Side-chain replacements in a minibinder against a CHRD domain

A surface made largely of loops, with prolines and other nonpolar residues scattered among acidic and basic ones, poses a chemical problem. A binder must cover the nonpolar parts without stranding nearby charges away from water. The target here, a CHRD domain-containing protein from a Gammaproteobacteria bacterium, presents such a surface to a 71-residue minibinder. All structures and binding effects described below are computed, and none has been measured.

Target sequence: MEINMTKTSFIAGLLFMATAWTGSVVAGDASNHFSAKMSGADNIPTIYTPAYGTLETEVDPYGEYIYFRLYYQNFATKVRQANIHFSQKFANGGANLFLCGGPKPACPEYSGYVEGKLYAEDIIGPAAQGIEPGDIKSVIKAMKKGLTYGNVHTEQYKAGEIRGQIMPVEKQGRGM

Starting binder: DDGDYDFDNVEDIKAWQRRQLAELKTLKGRVEFVAYLVKYATPEVIEAFKEVLKSDPELYNELQRRLKAAQ

Predicted complex (target, then binder):
């Protein structure tokens, strides 16, 4: 897992270009960048917690990888794993992948920052919902449709403590 | 849900692995899961998987082949 702080400015810069209205024809950049604000309020069931985080993703135009940046803080117990899951906003779904923890190297315990690239081999499912291991293209399609969410699981809240739907940057800014 | 399993507990690791395999309907999916574990899993998770696969010689042999190739 790589820690790489250099990409934040580029994502913001690309969104800047999309504001020129007759320039709306460049919507591809906006459709490749996603964000989730994660809180206990969005967890199912809801968790009363001061913990919070963000998960940003950028989808490779050729569908080969998903770049992610995960940030969180204010957890009272150790983070055990962070995942992307497959479901609509108001239901629970199976995990597409692990960002850290579980079978992968450990997450930062109470606060931290994790970044990396996710490839087809990072996808574990959920096969019960029609996404097979290795099927990163279906995960990307789901993400573009707003059907994926980030979730951080802790020692106290093993089923999840903070959650946020992963939405295109434009849609998350307007629809909420 | 994957959050229901404690990855510090070997019996939970095996339960997770069995659930994953049970949800996979194709040989291709099961082989991809073997490859996932070989690439990312800790030695403890791998040893648990060997126990899970002892009743499945085809996947057990696939695991062994991939472990050797990962050298």
């Amino acid at each position: 897992m790589e820690i790489n702080m250099t990409k934040t400015s580029f994502i913001a810069g690309l969104l800047f270009m999309a504001t020129a209205w007759t320039g709306s024809v460049v919507a591809g950049d906006a459709s490749n960048h996603f964000s989730a604000k994660m809180s206990g309020a969005d967890n199912i069931p809801t968790i009363y917690t001061p913990a919070y985080g963000t998960l940003e993703t950028e989808v490779d135009p050729y569908g080969e990888y998903i770049y992610f940046r995960l940030y969180y803080q204010n957890f009272a117990t150790k983070v055990r794993q962070a995942n992307i899951h497959f479901s609509q906003k108001f239901a629970n779904g199976g995990a597409n992948l692990f960002l850290c923890g579980g079978p992968k190297p450990a997450c930062p315990e109470y606060s931290g920052y994790v970044e990396g690239k996710l490839y087809a081999e990072d996808i574990i499912g959920p096969a019960a919902q029609g996404i097979e291991p290795g099927d990163i293209k279906s995960v990307i399609k789901a993400m573009k449709k707003g059907l994926t969410y980030g979730n951080v699981h802790t020692e106290q809240y093993k089923a999840g403590e903070i959650r946020g739907q992963i939405m295109p940057v434009e849609k998350q800014g307007r629809g909420m | 849900d994957d959050g229901d399993y404690d990855f510090d507990n070997v019996e939970d690791i095996k339960a997770w692995q069995r659930r994953q395999l049970a949800e996979l309907k194709t040989l291709k999916g099961r082989v991809e899961f073997v490859a996932y574990l070989v690439k990312y899993a800790t030695p403890e998770v791998i040893e648990a998987f060997k126990e899970v696969l002892k009743s499945d010689p085809e996947l057990y042999n696939e695991l062994q082949r991939r472990l050797k190739a990962a050298q």

In the starting model, the binder's N-terminal loop runs past target residues R80, A95, G102 and P103. Its first helix and the following loop reach F98, P103, A128 and P133. Its second helix lies across P103, K104, E121, D122, I124 and P133, with binder K39 forming a salt bridge to target E121. Each mutant is made from the running best, initially this design, and compared with it. Replacements always refer to the binder.

Mutant 1. With L24E, predicted affinity for the target worsens. Binder L24, in the loop after the first helix, rests against target P133, whereas the glutamate mutant cannot be placed on the target with confidence. A carboxylate is probably a poor partner for the nonpolar proline ring, and it may also be repelled by target E132 next door. Leucine stays.

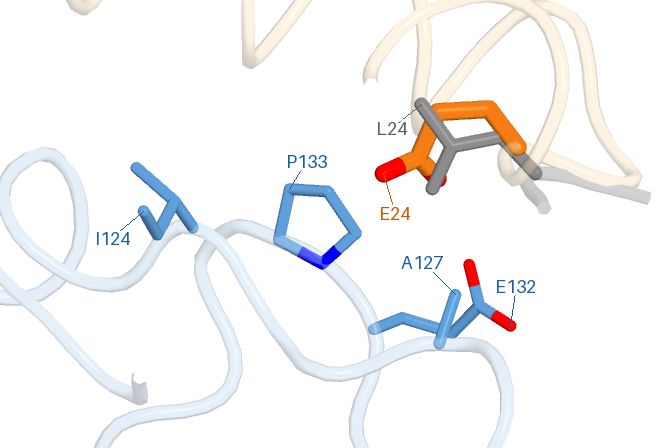
L24E beside target I124, A127, E132 and P133, with the old side chain in gray, the new one in orange and target residues in blue. In every panel, a dashed line is a polar contact in that particular model; a bond that most other predictions lack is treated as absent in the text.

Mutant 2. The modelled interface for Y5F is worse than that of the running best. Binder Y5, in the N-terminal loop, makes a backbone hydrogen bond to target R80, and removing its hydroxyl leaves no reliable binding pose. Phenylalanine has the same backbone, so this contact does not readily explain the loss. Tyrosine is retained.

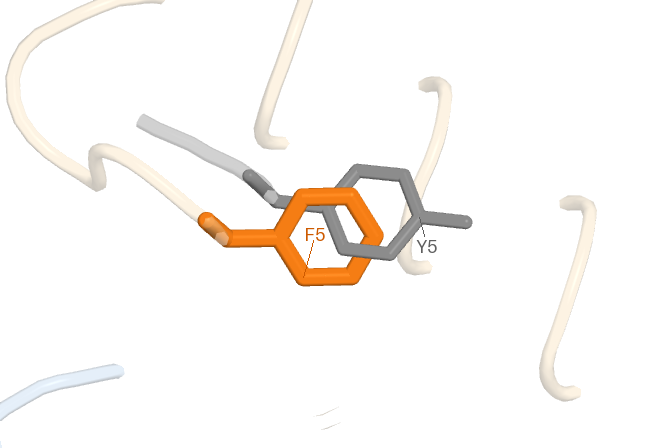
Y5F, with no target residue near enough to be drawn.

Mutant 3. G3S is expected to have little effect on affinity. Binder G3, in the same loop, only grazes target R80, Q81, H153, K158 and A159, while serine settles against A159. There seems to be room for a small side chain but little to gain from it, and the running best is unchanged.

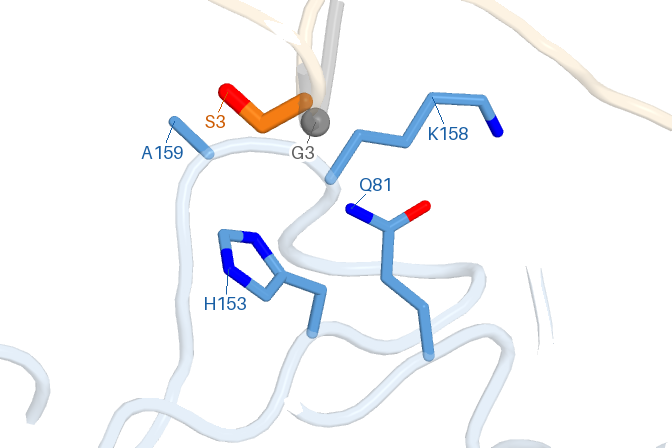
G3S near target Q81, H153, K158 and A159.

Mutant 4. Relative to the running best, E23Y weakens the predicted association. Binder E23, at the end of the first helix, lies against target A128. An aromatic ring might seem a good match for alanine, yet the mutant has no dependable pose. The ring may be too bulky for this spot, and glutamate is kept.

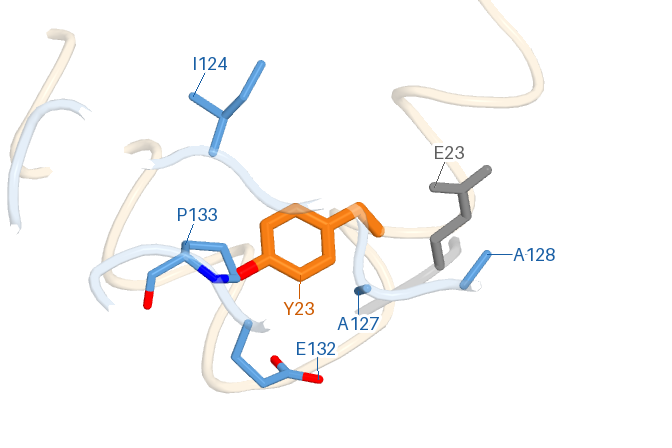
E23Y, overlaid on the earlier pose, near target I124, A127, A128, E132 and P133.

Mutant 5. The replacement F7T lowers predicted affinity. Binder F7 extends from the N-terminal loop onto target G102 and P103, where exposed backbone and a proline ring suit a flat aromatic face. With threonine, the model finds no convincing complex. This short, partly polar side chain presumably covers too little of that surface, so F7 remains.

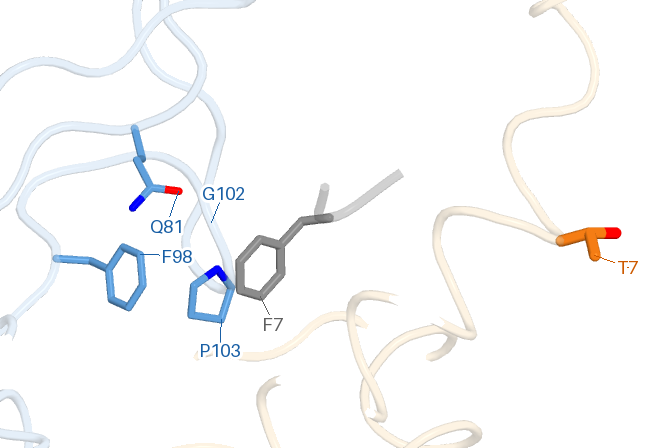
F7T, overlaid on the earlier pose, near target Q81, F98, G102 and P103.

Mutant 6. For F7N, the computed interface is poorer than that of the running best. The phenyl ring on target G102 and P103 gives way to an amide, and the binder's placement becomes uncertain. Asparagine has a planar group, but a small and polar one, which suggests that flatness alone is insufficient. The replacement is dropped.

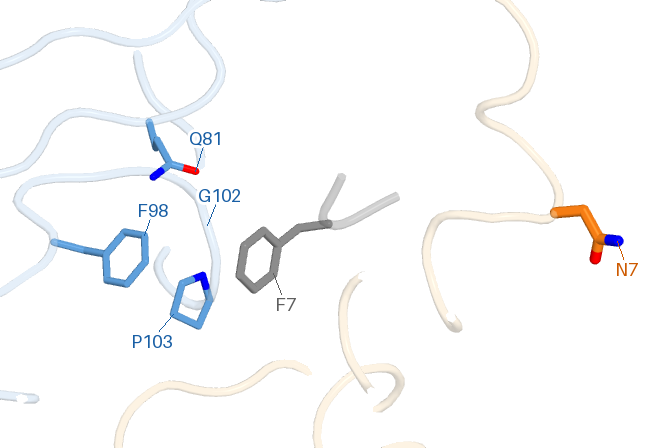
F7N, superimposed on the earlier pose, beside target Q81, F98, G102 and P103.

Mutant 7. The expected effect of F7K on affinity is detrimental. Lysine is long enough that it might reach target G102 and P103, but no trustworthy pose emerges. A flexible chain ending in a charge is probably a poor substitute for a broad, rigid ring. Phenylalanine stays.

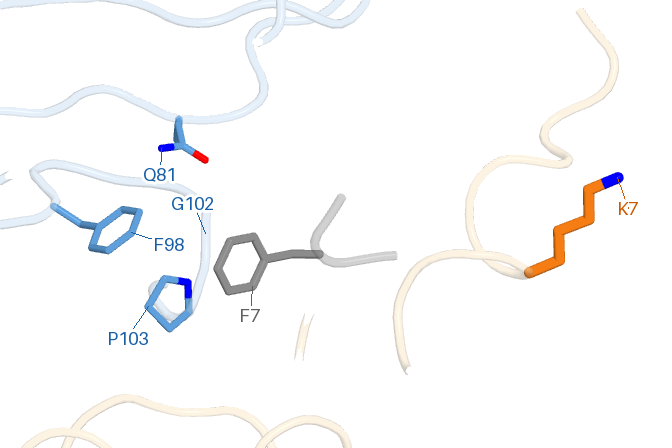
F7K, placed in the earlier pose, with target Q81, F98, G102 and P103.

Mutant 8. Compared with the running best, Y36K loosens the modelled association. Binder Y36, in the second helix, sits against target P103, D122 and I124. Although lysine could in principle pair with D122, the mutant has no well-defined pose. One possible reason is that it brings a charge close to the nonpolar P103 and I124, and to the like charge of target K104. It is not carried forward.

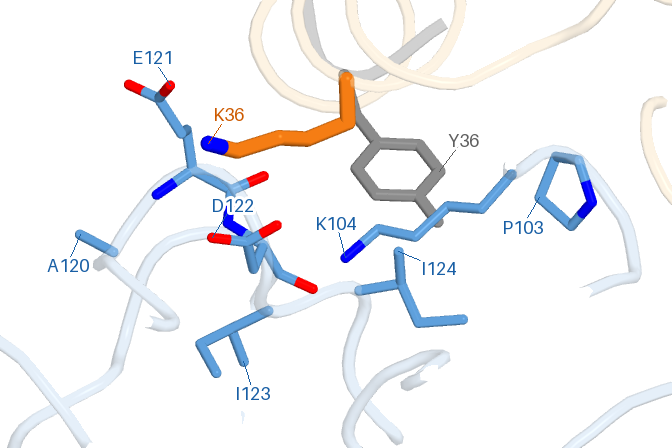
Y36K, overlaid on the earlier pose, near target P103, K104, E121, D122 and I124.

Mutant 9. With E32M, predicted affinity improves greatly. Binder position 32, in the second helix, touches target P133 both before and after the replacement. The partner is the same, but a carboxylate has become an uncharged, pliable thioether. Methionine probably covers the proline without the cost of pulling a charge out of water. This mutant becomes the running best.

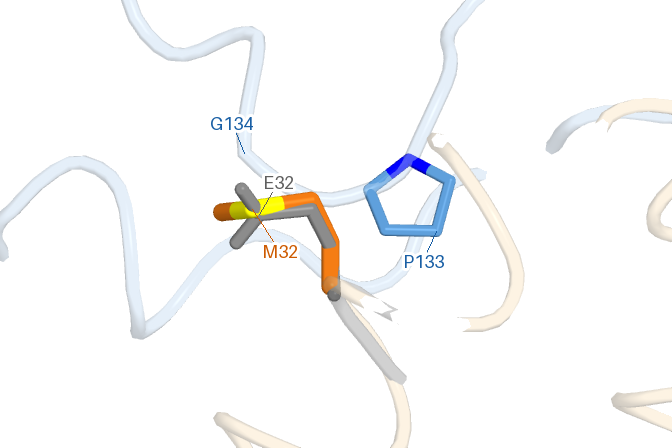
E32M beside target P133 and G134.

Mutant 10. The modelled interface for L24I is far better than that of the running best. Isoleucine meets target P133 just as leucine does, but contacts shift elsewhere. Binder F7 reaches target F98, binder E23 regains its contact with target A128, and binder K25 makes a backbone hydrogen bond to target E132, while binder Y40 leaves target E121. Branching nearer the backbone may reposition the loop while preserving the nonpolar character that L24E removes. I24 joins M32 in the running best.

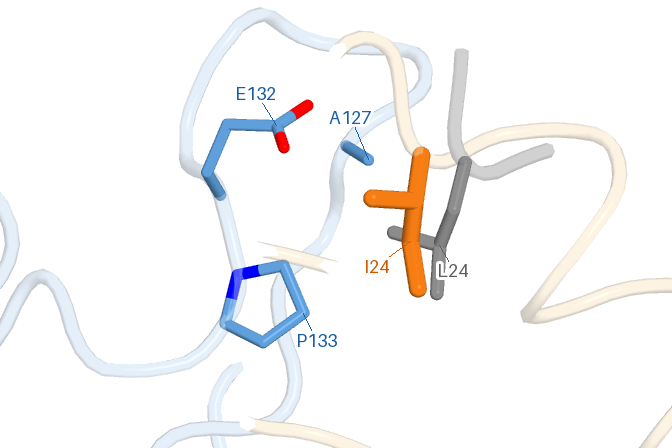
L24I beside target A127, E132 and P133.

Mutant 11. Together, G3S, M32A and Y40F are expected to leave affinity about the same. Binder S3 touches target A159, where glycine has no lasting contact. Binder M32 spans target E121, P133 and G134, but alanine reaches only P133. In the second helix, Y40F gives up a hydrogen bond to target D122, while the ring stays against K104 and D122 and adds E121.

Elsewhere, binder D8 forms a salt bridge with target R80, binder Y36 meets target K104, and the backbones of binder T42 and target P103 form a hydrogen bond. Binder T26 loses its backbone hydrogen bond to target E132. Gains and losses may cancel, but the three effects cannot be separated, and the running best stands.

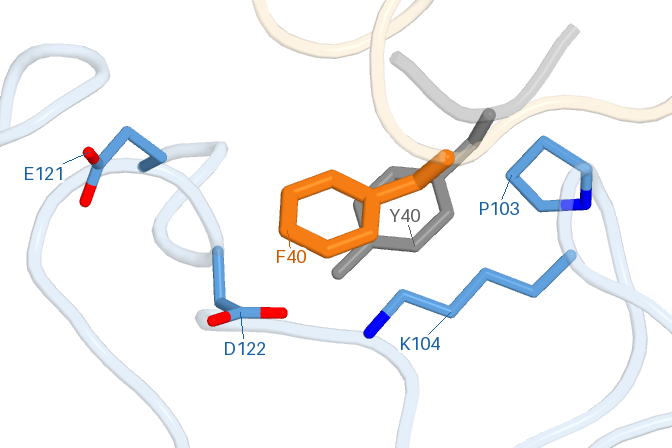
Y40F with target P103, K104, E121 and D122.

Mutant 12. Relative to the running best, the combination of G3S, Y36G and Y40F strengthens the predicted association. Binder S3 only brushes the target. Y36G removes the ring that lies on target P103, D122 and I124, leaving a faint contact with E121. Binder F40, though lacking the hydrogen bond to D122, now spreads over target P103, K104, E121, D122 and I124. It appears to take over the surface that Y36 vacates.

Binder D2 also meets target F98, binder F33 meets target P133, and binder T42 bonds backbone to backbone with target P103. The contacts of binder F7 with F98 and binder E23 with A128 are lost, as is the backbone bond from binder T26 to E132. This comparison alone credits no single replacement, and all three enter the running best.

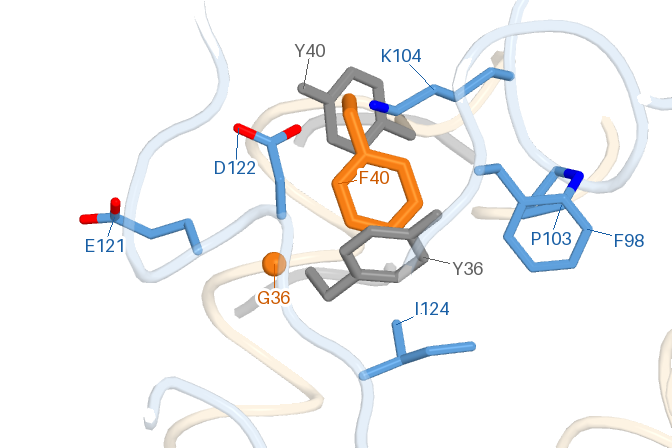
Y40F and Y36G with target F98, P103, K104, E121, D122 and I124.

Mutant 13. The replacement F7V reduces predicted affinity. Valine gives up the packing on target G102 and P103 and instead makes a backbone hydrogen bond to target R80 as the pose shifts. Binder Y5 trades its own bond to R80 for one to Q81 and moves against F98 and G102. Binder D2 leaves target F98, and binder W16 leaves target P103. Valine is nonpolar, so the four replacements at this position together suggest a need for the ring's size and shape. F7 is retained.

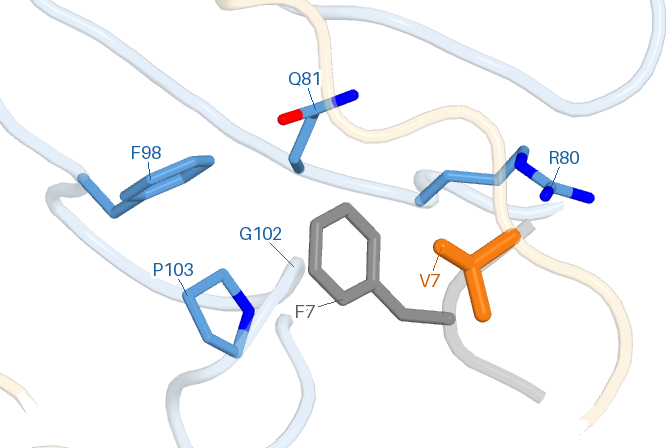
F7V near target R80, Q81, F98, G102 and P103.

Mutant 14. For F40L, the computed interface is worse than that of the running best. Leucine keeps target K104, E121 and D122 but loses P103 and I124, the two nonpolar partners of the phenyl ring. The pose shifts, bringing binder A41 against P103. Leucine seems too small to span this patch, and F40 stays.

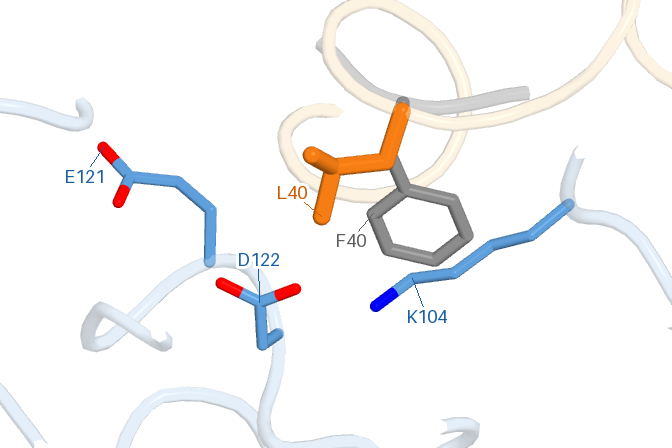
F40L, with the old binder overlaid on the new pose, near target K104, E121 and D122.

Mutant 15. The expected effect of G36Y on affinity is detrimental. Where glycine scarcely reaches target E121, the restored tyrosine contacts target P103, K104, D122 and I124, and binder E23 returns to target A128. However, binder D2 loses target F98, binder Y5 loses its backbone bond to target R80, and binder M32 loses target G134. This reversal isolates position 36 and shows that the prediction prefers glycine to tyrosine when F40 is present. Two rings may crowd the same patch and unsettle the rest of the interface. G36 is kept.

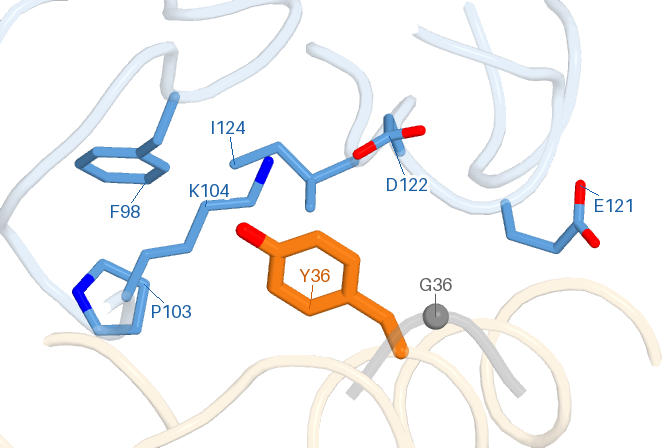
G36Y with target F98, P103, K104, E121, D122 and I124.

The best design overall is mutant 12, which carries G3S, L24I, E32M, Y36G and Y40F. Its interface is modelled with confidence, and its predicted binding is far better than that of the starting design.

Final binder: DDSDYDFDNVEDIKAWQRRQLAEIKTLKGRVMFVAGLVKFATPEVIEAFKEVLKSDPELYNELQRRLKAAQ

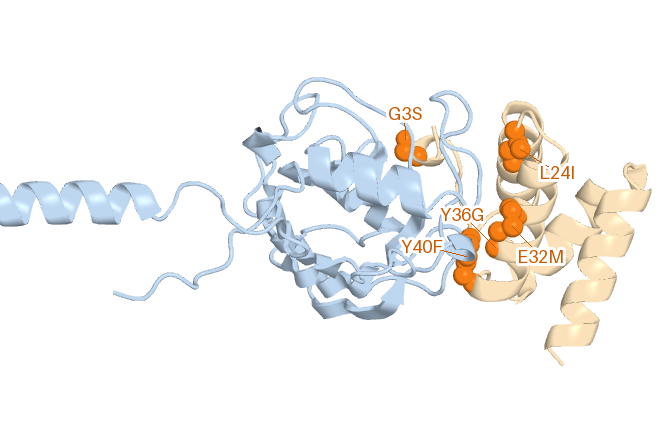
The final complex, with the target in pale blue, the binder in pale orange and the side chains that differ from the start as orange spheres.

For this target, the predictions favor nonpolar cover around two prolines. At target P103, they favor aromatic rings at binder positions 7 and 40, accompanied by binder W16, V45 and the backbone hydrogen bond from T42. Glycine is preferred to tyrosine at position 36 when F40 lies alongside, probably because it leaves room for that ring to reach P103 and I124. At target P133, the predictions favor isoleucine at binder position 24 and methionine at 32, with binder F33 adding further cover.

The favored model also has polar links from binder Y5 to target R80, T26 to E132, and K39 to E121, although of these binder residues only Y5 is tested. Position 3 accepts glycine or serine. The predictions argue against glutamate at 24 or 32, smaller or charged side chains at 7, leucine at 40, lysine at 36, tyrosine at 23, and removal of the Y5 hydroxyl.